# Side-chain substitutions in a minibinder against a Rotaria kinesin light chain

A histidine at the start of a helix, flanked by methionines and a leucine, marks this site on a kinesin light chain from Rotaria. Its ring can both pack against nonpolar groups and form hydrogen bonds. The binder is a 93-residue miniprotein. Structures are computed, and every effect on binding described here comes from a calculated interface score rather than a laboratory measurement.

Target sequence, possibly a single domain: MGEYSKALEYYEKDLDIMKKALPSTHPHLAMSYNNIGAVYNDMGEYSKALEYYEKDLDIMKEALPPAHPDLASSYSCIGKVHKNMGEYSKALPLLEKALSIRLKSLPSTHPHIKSVLNAIARVKEKF

Starting binder: MYVLVIKSEGRISTGIIRIDDEEKVKKVLEFAKKVVEKYRKKEKDLSFKELHKEVEKYMKKNGIKFERPFPSPEDEQLEPASLIEVESYKVKQ

Folding the sequences together gives this model.
């Protein structure tokens, strides 16, 4: 089905609107880029996914303190793309950084902690 | 023009809601926050799709003109209500 093509069309329209509503360094603009990256990752278009996630990360690093939960989500997304590409040595440090940040503000039973722990386990199985 | 945005940690909904009137967007924002708070008090998860549905019902019931949000497959994911935030922004002309 063309669900991914339709999703990209909507995300890009929303991105254009958000660019008119927010400065280019705003974290919510970065989240719009993240949404597009996630669609490309689901499509298996990993190079494009990384392109959009890097735009997300660049904004988040400038806008947020290093231990911010939204920054952890950026690291987790990039790490998961590398995992899907079989680039486990690149994936692991990113996933562990996301875990470290999330543990500072979330309990170990939190879904976002469980999600990144599962990704780390999958990567470690491949070493 | 104003947009209402639903987000959680690291994610933002793609279905933005456009409202022309500042006072109307304030009422919609307040309603959306109350829905999220209800789920927070019950310690329940809530998807962006479910929240959009509730906000859309409210706007229709109250005669508030809006552009229809388009659903995204990612909006079906459940998020802990404690991580969901709703905000509005004025769109620059």
């Amino acid at each position: 089905m063309g669900e991914y093509s339709k999703a990209l069309e909507y995300y890009e329209k929303d991105l254009d609107i958000m660019k008119k509503a927010l400065p280019s360094t705003h974290p919510h603009l970065a989240m719009s880029y993240n949404n597009i990256g996630a669609v490309y990752n689901d499509m298996g278009e990993y190079s494009k996914a990384l392109e959009y996630y890097e735009k997300d990360l660049d904004i988040m690093k400038e806008a947020l303190p290093p231990a911010h939960p939204d920054l952890a989500s950026s690291y987790s997304c990039i790490g998961k793309v590398h995992k899907n590409m079989g680039e486990y040595s690149k994936a692991l440090p990113l996933l562990e950084k996301a875990l470290s940040i999330r543990l500072k503000s979330l309990p170990s039973t939190h879904p976002h902690i469980k999600s990144v722990l599962n990704a780390i386990a999958r990567v470690k199985e491949k070493f | 023009m104003y947009v209402l945005v639903i987000k959680s940690e690291g994610r933002i909904s793609t279905g933005i809601i456009r409202i022309d009137d500042e006072e109307k967007v304030k009422k919609v924002l307040e309603f959306a926050k109350k829905v999220v708070e209800k789920y927070r008090k019950k310690e329940k998860d809530l998807s962006f799709k479910e929240l959009h549905k509730e906000v859309e019902k409210y706007m229709k019931k109250n005669g508030i003109k809006f552009e229809r949000p388009f659903p995204s497959p990612e909006d079906e994911q459940l998020e802990p209500a404690s991580l969901i935030e709703v905000e509005s922004y004025k769109v620059k002309q």

In the starting model, the binder's strands lie against target Ile17, Met18, Leu22, His28 and Met31. A loop between the first two strands reaches target Pro69, Asp70 and His112, and binder Lys7 forms a salt bridge with that aspartate. Each trial alters the binder and is compared with the parent sequence, meaning the best design up to that point.

## Trial 1: Pro71→Leu

Binder Pro71 lies in a loop and has no stable contact with the target. The leucine variant scores below the parent sequence and is dropped. Leu71 finds no partner either. Binder Glu67 gains a salt bridge to target Lys13, while Glu9 loses its hydrogen bond to target His112 and Ile12 leaves target His28. The proline may help by restraining its loop.

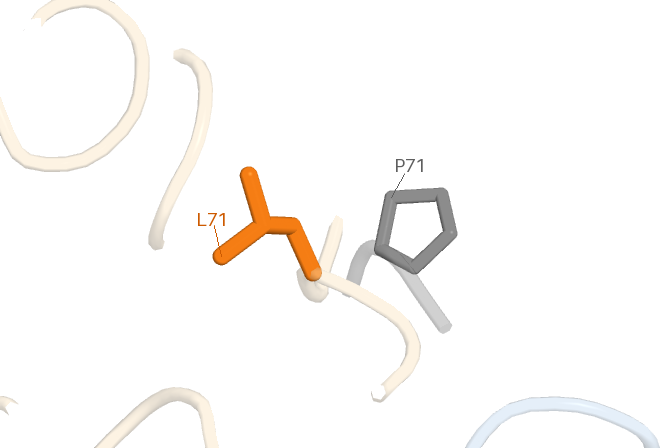
Pro71→Leu, with the old side chain gray and the new one orange; target residues, blue in the close-ups, are too distant to appear here. The close-ups each come from a single predicted structure, whose polar contacts are dashed; the text goes by what most predictions agree on, which may be fewer bonds.

## Trial 2: Leu83→Phe

Leu83, another binder loop residue, also makes no lasting contact. With phenylalanine here the design is less likely to bind, by the model, and is discarded. No reliable pose emerges, so poor accommodation of the rigid ring is only a possibility.

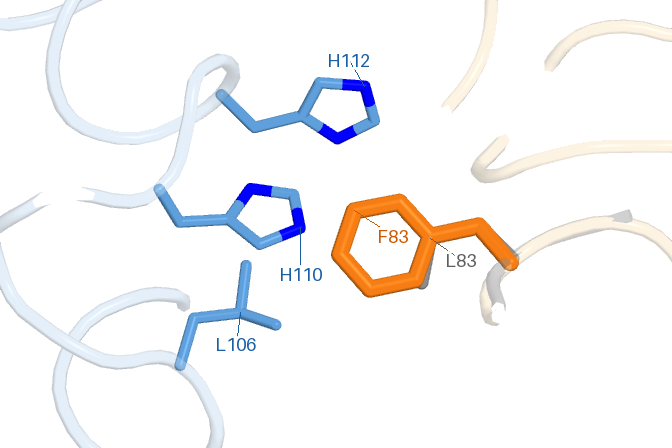
Leu83→Phe, overlaid on the earlier pose, near target Leu106, His110 and His112.

## Trial 3: Tyr89→Thr

On the binder's third strand, Tyr89 packs against target Leu22 and His28 and hydrogen-bonds to the histidine. Predicted affinity is much lower with threonine, so tyrosine stays. The model cannot place this variant with confidence. Threonine keeps a hydroxyl but probably lacks the reach and ring surface that these contacts need.

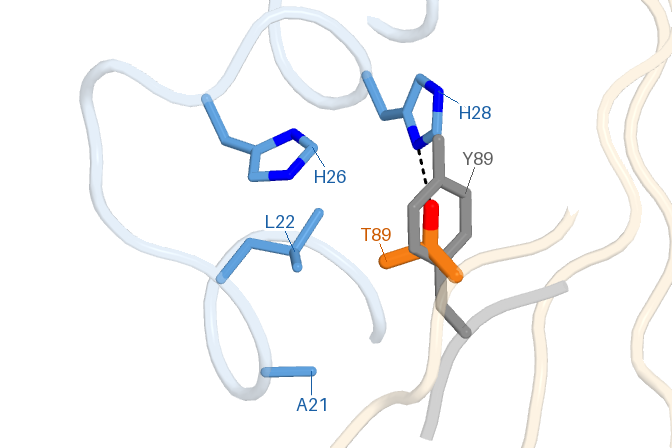
Tyr89→Thr beside target Ala21, Leu22, His26 and His28.

## Trial 4: Arg18→Leu and Phe70→Tyr

Both positions are in binder loops: Arg18 grazes target Ile17, and Phe70 rests on target Tyr10. The variant scores about level with the parent sequence, which is retained. Leu18 now packs on target Ile17 and Tyr70 on target Tyr10 and Lys13, but binder Ile12 loses target His28. The added packing brings no net predicted benefit.

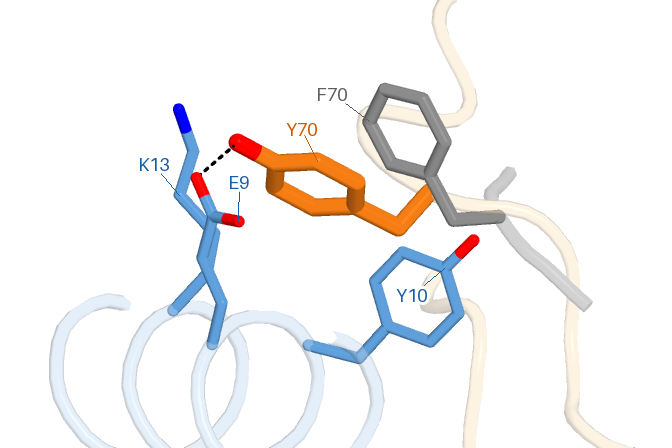
Phe70→Tyr with target Glu9, Tyr10 and Lys13.

## Trial 5: Glu67→Leu, Glu87→Pro and Tyr89→Phe

Binder Glu67 is a loop residue without a steady partner. On the third strand, Glu87 brushes target His28, while Tyr89 packs on target Leu22 and His28 and hydrogen-bonds to the latter. The combination underperforms badly in silico and is rejected. Its pose is uncertain. Phenylalanine lacks tyrosine's hydroxyl, and proline can disrupt a strand, but the trial does not separate the substitutions.

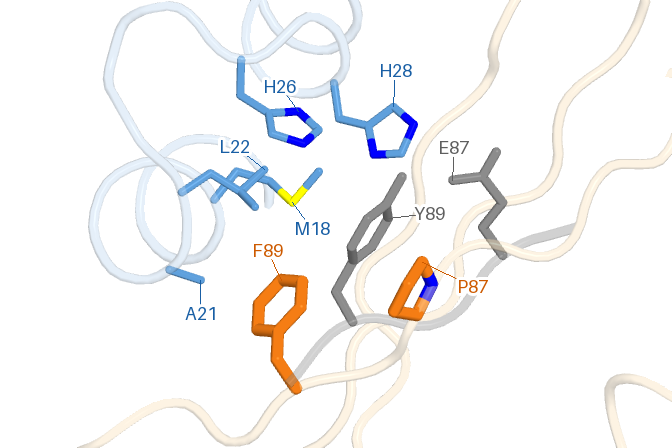
Tyr89→Phe and Glu87→Pro near target Met18, Leu22 and His28.

## Trial 6: Phe70→Arg

Here arginine replaces the binder ring that lies on target Tyr10. Predicted affinity falls, and Phe70 is kept. There is no dependable pose to inspect, but a flexible, charged side chain is plausibly a poor replacement for ring-to-ring packing.

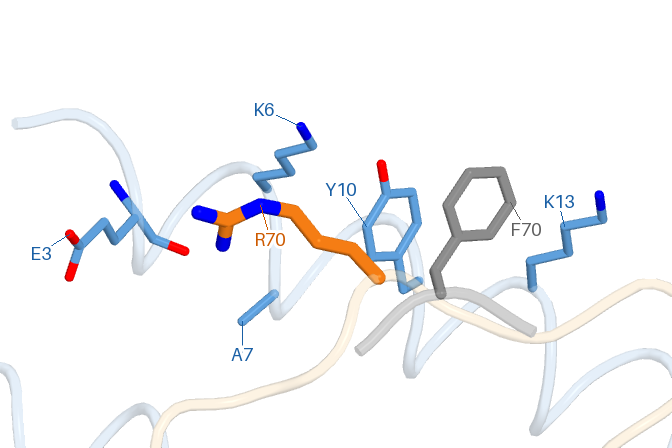
Phe70→Arg, overlaid on the earlier pose, with target Ala7, Tyr10 and Lys13.

## Trial 7: Glu9→Leu

From the loop between the first two binder strands, Glu9 packs on target Pro69 and hydrogen-bonds to target His112. The leucine variant scores far below the parent sequence and is set aside. It has no well-defined pose. Leucine cannot make the hydrogen bond, but this trial cannot distinguish that loss from a poor fit of its shape.

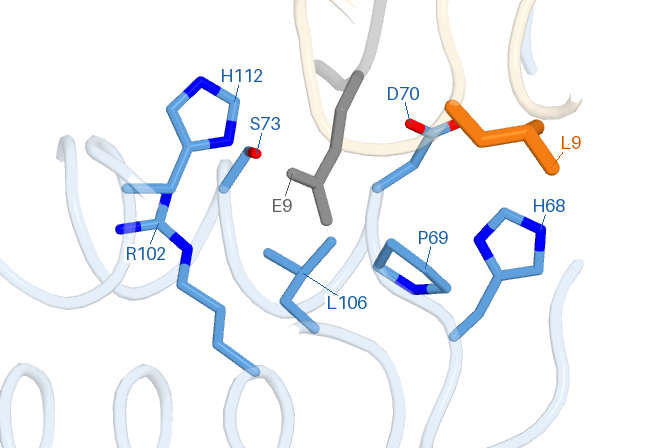
Glu9→Leu among target Pro69, Asp70, Arg102 and His112.

## Trial 8: Gly10→Gln

Binder Gly10, in the same loop, forms a backbone hydrogen bond with target Asp70. Glutamine makes the design much less likely to bind, by the model, and glycine remains. No trustworthy pose is found. The turn may need backbone angles that favor glycine, or may have no room for a side chain.

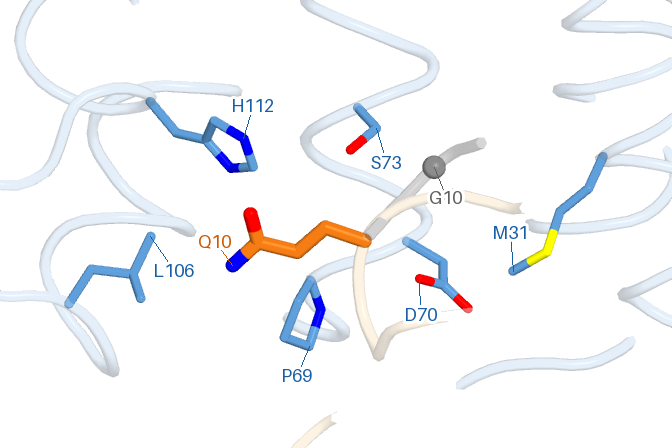
Gly10→Gln near target Met31, Pro69 and Asp70.

## Trial 9: Lys24→Ala, Phe70→Tyr and Glu87→Ser

Lys24, in the binder's first helix, has no persistent target contact. Phe70 packs on target Tyr10, and Glu87 lightly touches target His28. This variant outperforms the parent sequence in silico and replaces it. Each new residue has much the same contacts as its predecessor. Elsewhere, the backbone of binder Gly15 hydrogen-bonds to target Asp14 and Ile16 gains target Met18, while Ile12 loses target His28. The benefit may be indirect, and no single substitution can be credited.

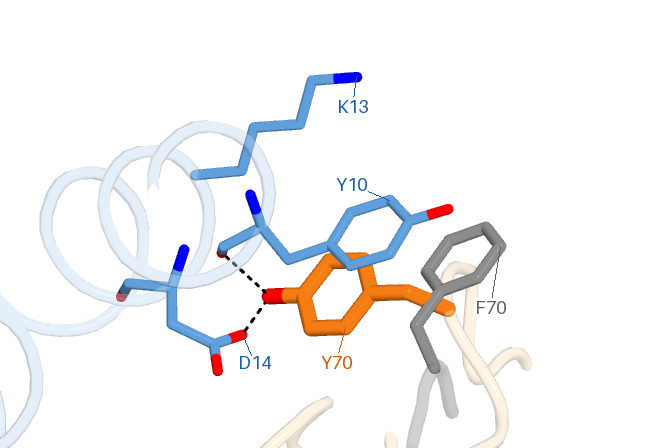
Phe70→Tyr with target Tyr10, Lys13 and Asp14.

## Trial 10: Arg11→Ser and Tyr70→Arg

Arg11, on the binder's second strand, skims target Met31, Asn34 and Asn35, and Tyr70 lies on target Tyr10. Predicted affinity drops sharply, and neither substitution is kept. The binder's placement is unresolved. Losing the ring at position 70 probably contributes, as in trial 6, but the serine's share is unknown.

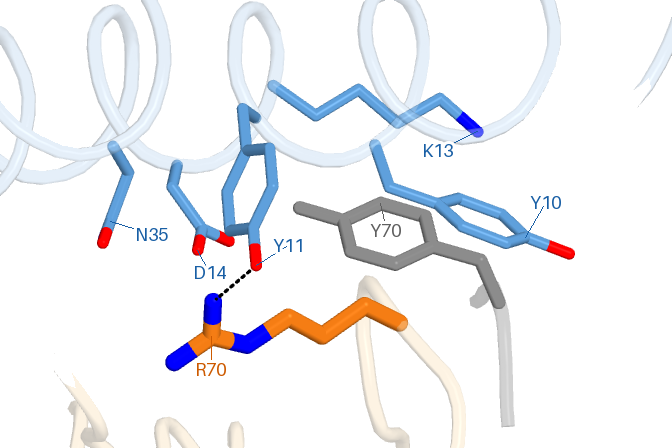
Tyr70→Arg near target Tyr10, Tyr11, Lys13 and Asp14.

## Trial 11: Tyr70→Arg and Tyr89→Lys

Binder Tyr70 contacts target Tyr10, while Tyr89 packs on target Leu22 and hydrogen-bonds to target His28. The double variant scores far below the parent sequence and is abandoned. It yields no credible pose, consistent with earlier losses on removing either aromatic ring.

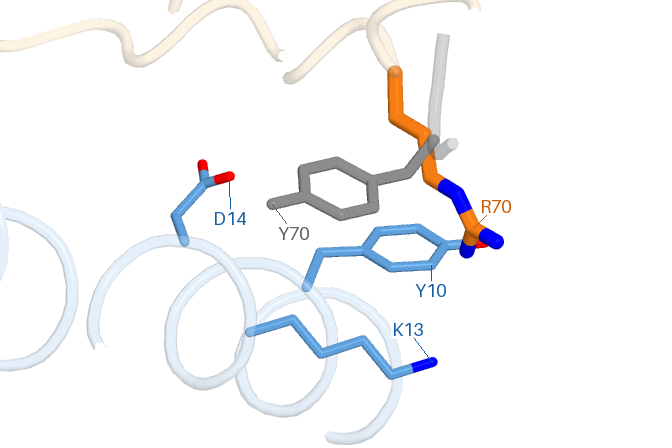
Tyr70→Arg, overlaid on the earlier pose, with target Tyr10, Lys13 and Asp14.

## Trial 12: Ser8→Ala

Ser8, on the binder's first strand, makes glancing contact with target Met31 and Asp70. The alanine variant underperforms in silico and is not retained. Ala8 still grazes the aspartate, but the pose shifts: binder Thr14 leaves target Tyr11, and Gly15 loses its backbone hydrogen bond to target Asp14. The serine hydroxyl may help set the adjoining turn.

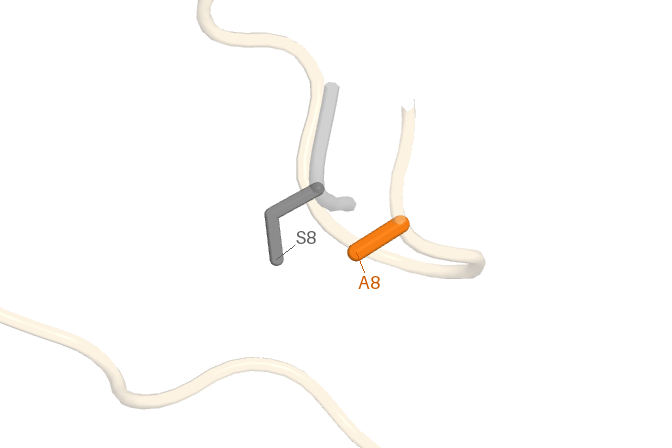
Ser8→Ala, with no target residue near enough to be drawn.

## Trial 13: Glu9→Ile

In this parent sequence, binder Glu9 packs on target Pro69, Ser73, Arg102 and His112, with a salt bridge to the arginine and a hydrogen bond to the histidine. Predicted affinity is essentially unchanged with isoleucine, and the parent sequence stands. Ile9 keeps only target Pro69, and the pose moves. Binder Met1 gains target Ile17, Ile12 trades its backbone hydrogen bond to target Asn35 for packing on Asn34, and Arg18 approaches the like-charged target Lys13. Binder Val5 and Thr14 lose packing. Glutamate's polar bonds thus appear dispensable, suggesting that leucine's problem was shape.

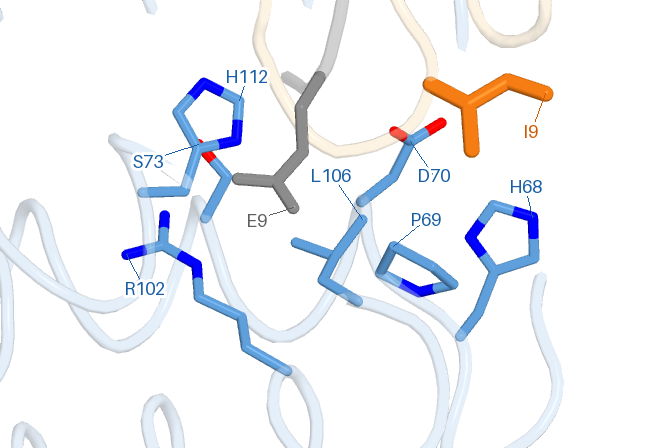
Glu9→Ile among target Pro69, Ser73, Arg102 and His112.

## Trial 14: Tyr70→Phe

This reversion removes the hydroxyl from the binder ring on target Tyr10. The two designs score alike, and Tyr70 stays. Phenylalanine makes the same contact, so the ring seems to be what counts. The gain in trial 9 therefore probably owes more to Lys24→Ala, Glu87→Ser or both.

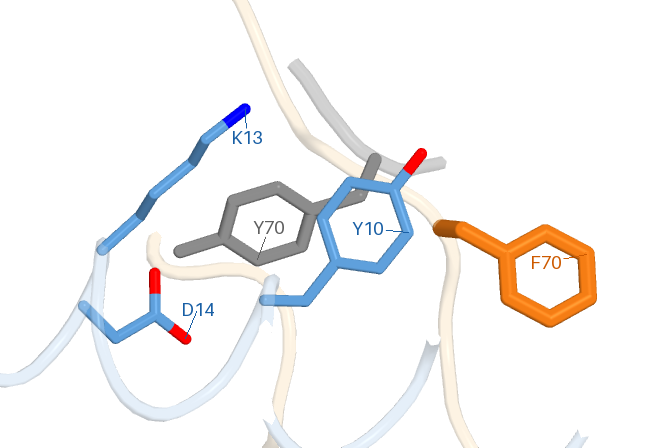
Tyr70→Phe beside target Tyr10, Lys13 and Asp14.

## Trial 15: Ile19→Glu and Met59→Leu

Neither Ile19, in a binder loop, nor Met59, in the second helix, holds a contact with the target. The variant is more likely to bind, by the model, and becomes the parent sequence. The new residues also stay off the interface. Binder Val3 gains target Met18, Ile12 gains target Ser32, and Thr14 leaves target Tyr11 and hydrogen-bonds to target Asp14, which binder Gly15 and Ile16 release. The strands may settle more favorably, though the contacts do not show why or which substitution is responsible.

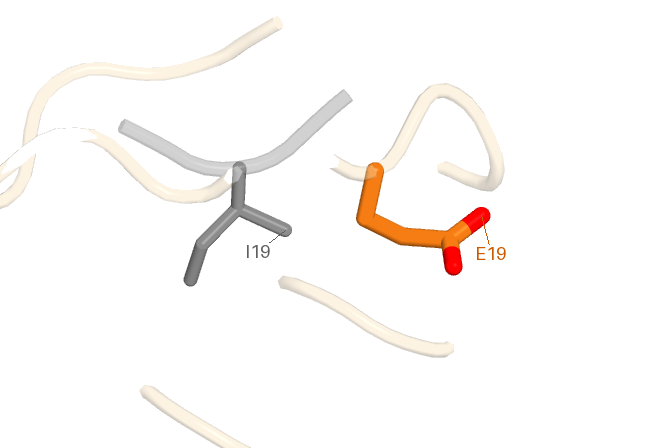
Ile19→Glu, with the old binder overlaid on the new pose and no target residue close enough to draw.

## Trial 16: Leu83→Glu

Binder Leu83 now just reaches target His112 from its loop. Predicted affinity is higher with glutamate, which is carried forward. Glu83 packs on target His110 and hydrogen-bonds to it. A carboxylate on a flexible arm probably suits this loop histidine better than nonpolar leucine or phenylalanine.

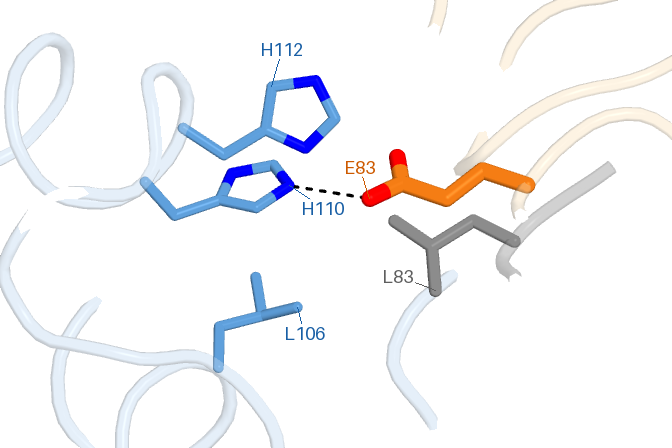
Leu83→Glu with target Leu106, His110 and His112.

## Trial 17: Ile12→Val and Glu83→Asp

Ile12, on the binder's second strand, packs on target Met31 and makes a backbone hydrogen bond to target Asn35; Glu83 engages target His110. Shortening both gives a design that scores far below the parent sequence and is discarded. Val12 preserves those contacts, whereas Asp83 has no steady partner. Binder Pro73 gains target Tyr11, Tyr70 loses target Ala7, and Glu74 moves away from the like-charged target Asp42. Aspartate is likely too short to reach the histidine, although valine may share the cost.

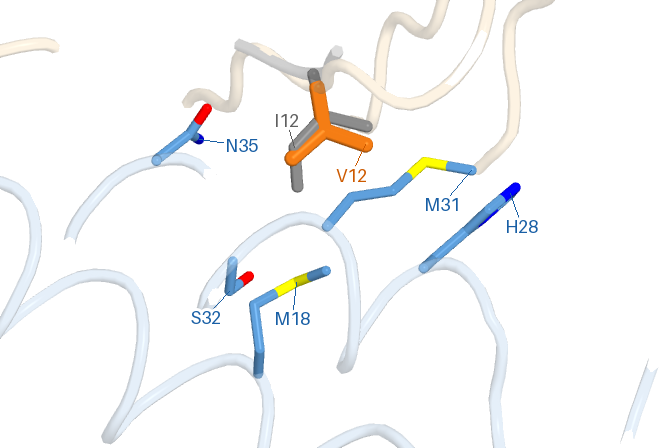
Ile12→Val near target His28, Met31, Ser32 and Asn35.

## Trial 18: Glu9→Ile

Binder Glu9 still packs on target Pro69, Ser73 and His112, with its salt bridge to target Arg102 and hydrogen bond to His112. In this background, isoleucine outperforms glutamate in silico and is adopted. Ile9 packs on both target Pro69 and His112, while binder Ile12 regains target His28 and Thr14 gains target Met18. The substitutions accepted since trial 13 may let isoleucine fit without the earlier shift in pose.

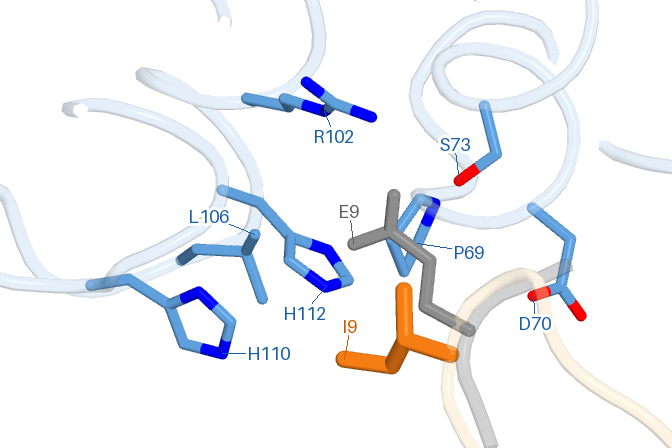
Glu9→Ile with target Pro69, Arg102, His110 and His112.

## Trial 19: Val3→Leu, Val5→Ile and Lys7→Arg

Along the binder's first strand, Val3 packs on target Ile17 and Met18, and Val5 on target Met18 and His28. Lys7 lies across target His28 and Met31 and forms the salt bridge with target Asp70. With all three enlarged, predicted affinity is far lower, and the parent sequence is kept. The new residues have the same partners, so the contacts leave the loss unexplained. Crowding is one possibility.

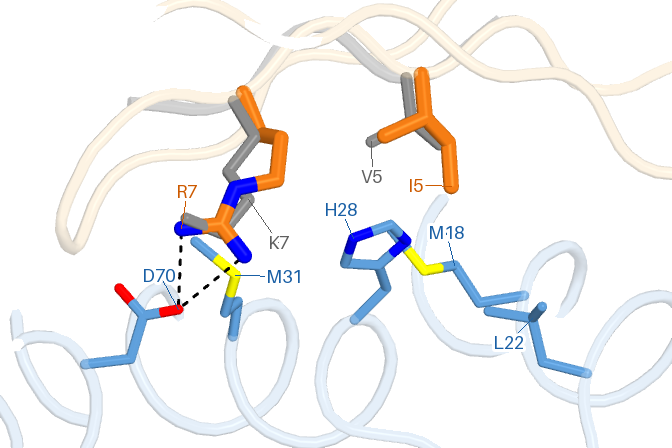
Lys7→Arg and Val5→Ile against target Met18, His28, Met31 and Asp70.

## The final design

The best design comes from trial 18. It scores far above the starting binder and has a confidently predicted interface. It carries Glu9→Ile, Ile19→Glu, Lys24→Ala, Met59→Leu, Phe70→Tyr, Leu83→Glu and Glu87→Ser.

Final binder: MYVLVIKSIGRISTGIIREDDEEAVKKVLEFAKKVVEKYRKKEKDLSFKELHKEVEKYLKKNGIKFERPYPSPEDEQLEPASEIEVSSYKVKQ

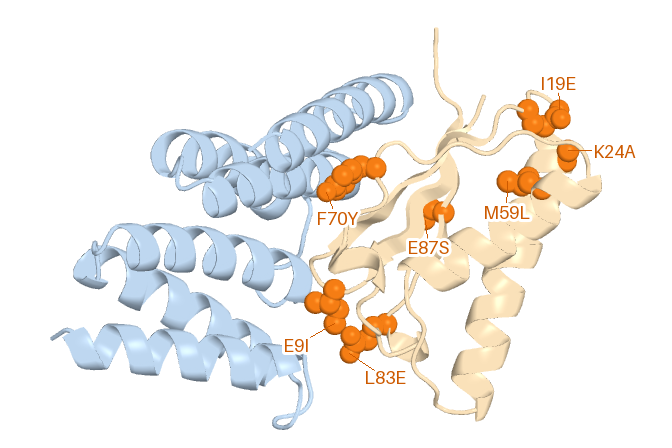
The whole final complex, with the target pale blue, the binder pale orange and side chains that differ from the start as orange spheres.

## What the predictions favor at this site

The modelled interface centers on target Ile17, Met18, Leu22, His28 and Met31, which are met by binder Val3, Val5, Lys7, Ile12, Thr14, Ile16 and Tyr89. The predictions favor compact nonpolar residues at binder positions 3 and 5, lysine at 7 to pair with target Asp70, and tyrosine at 89 to pack on and hydrogen-bond to target His28. Binder Ser8 and Gly10 are best preserved around the turn.

Toward the edges, the model prefers an aromatic ring at binder position 70 for target Tyr10, and glutamate at 83 for target His110. Isoleucine at binder position 9 suits target Pro69 and His112, though its advantage depends on the surrounding sequence.

The predictions argue against leucine at binder positions 9 or 71, arginine at 70, phenylalanine at 83 and loss of the ring at 89. They also disfavor enlarging positions 3, 5 and 7 together, or shortening 12 and 83 together, even though most or all of the contacts survive.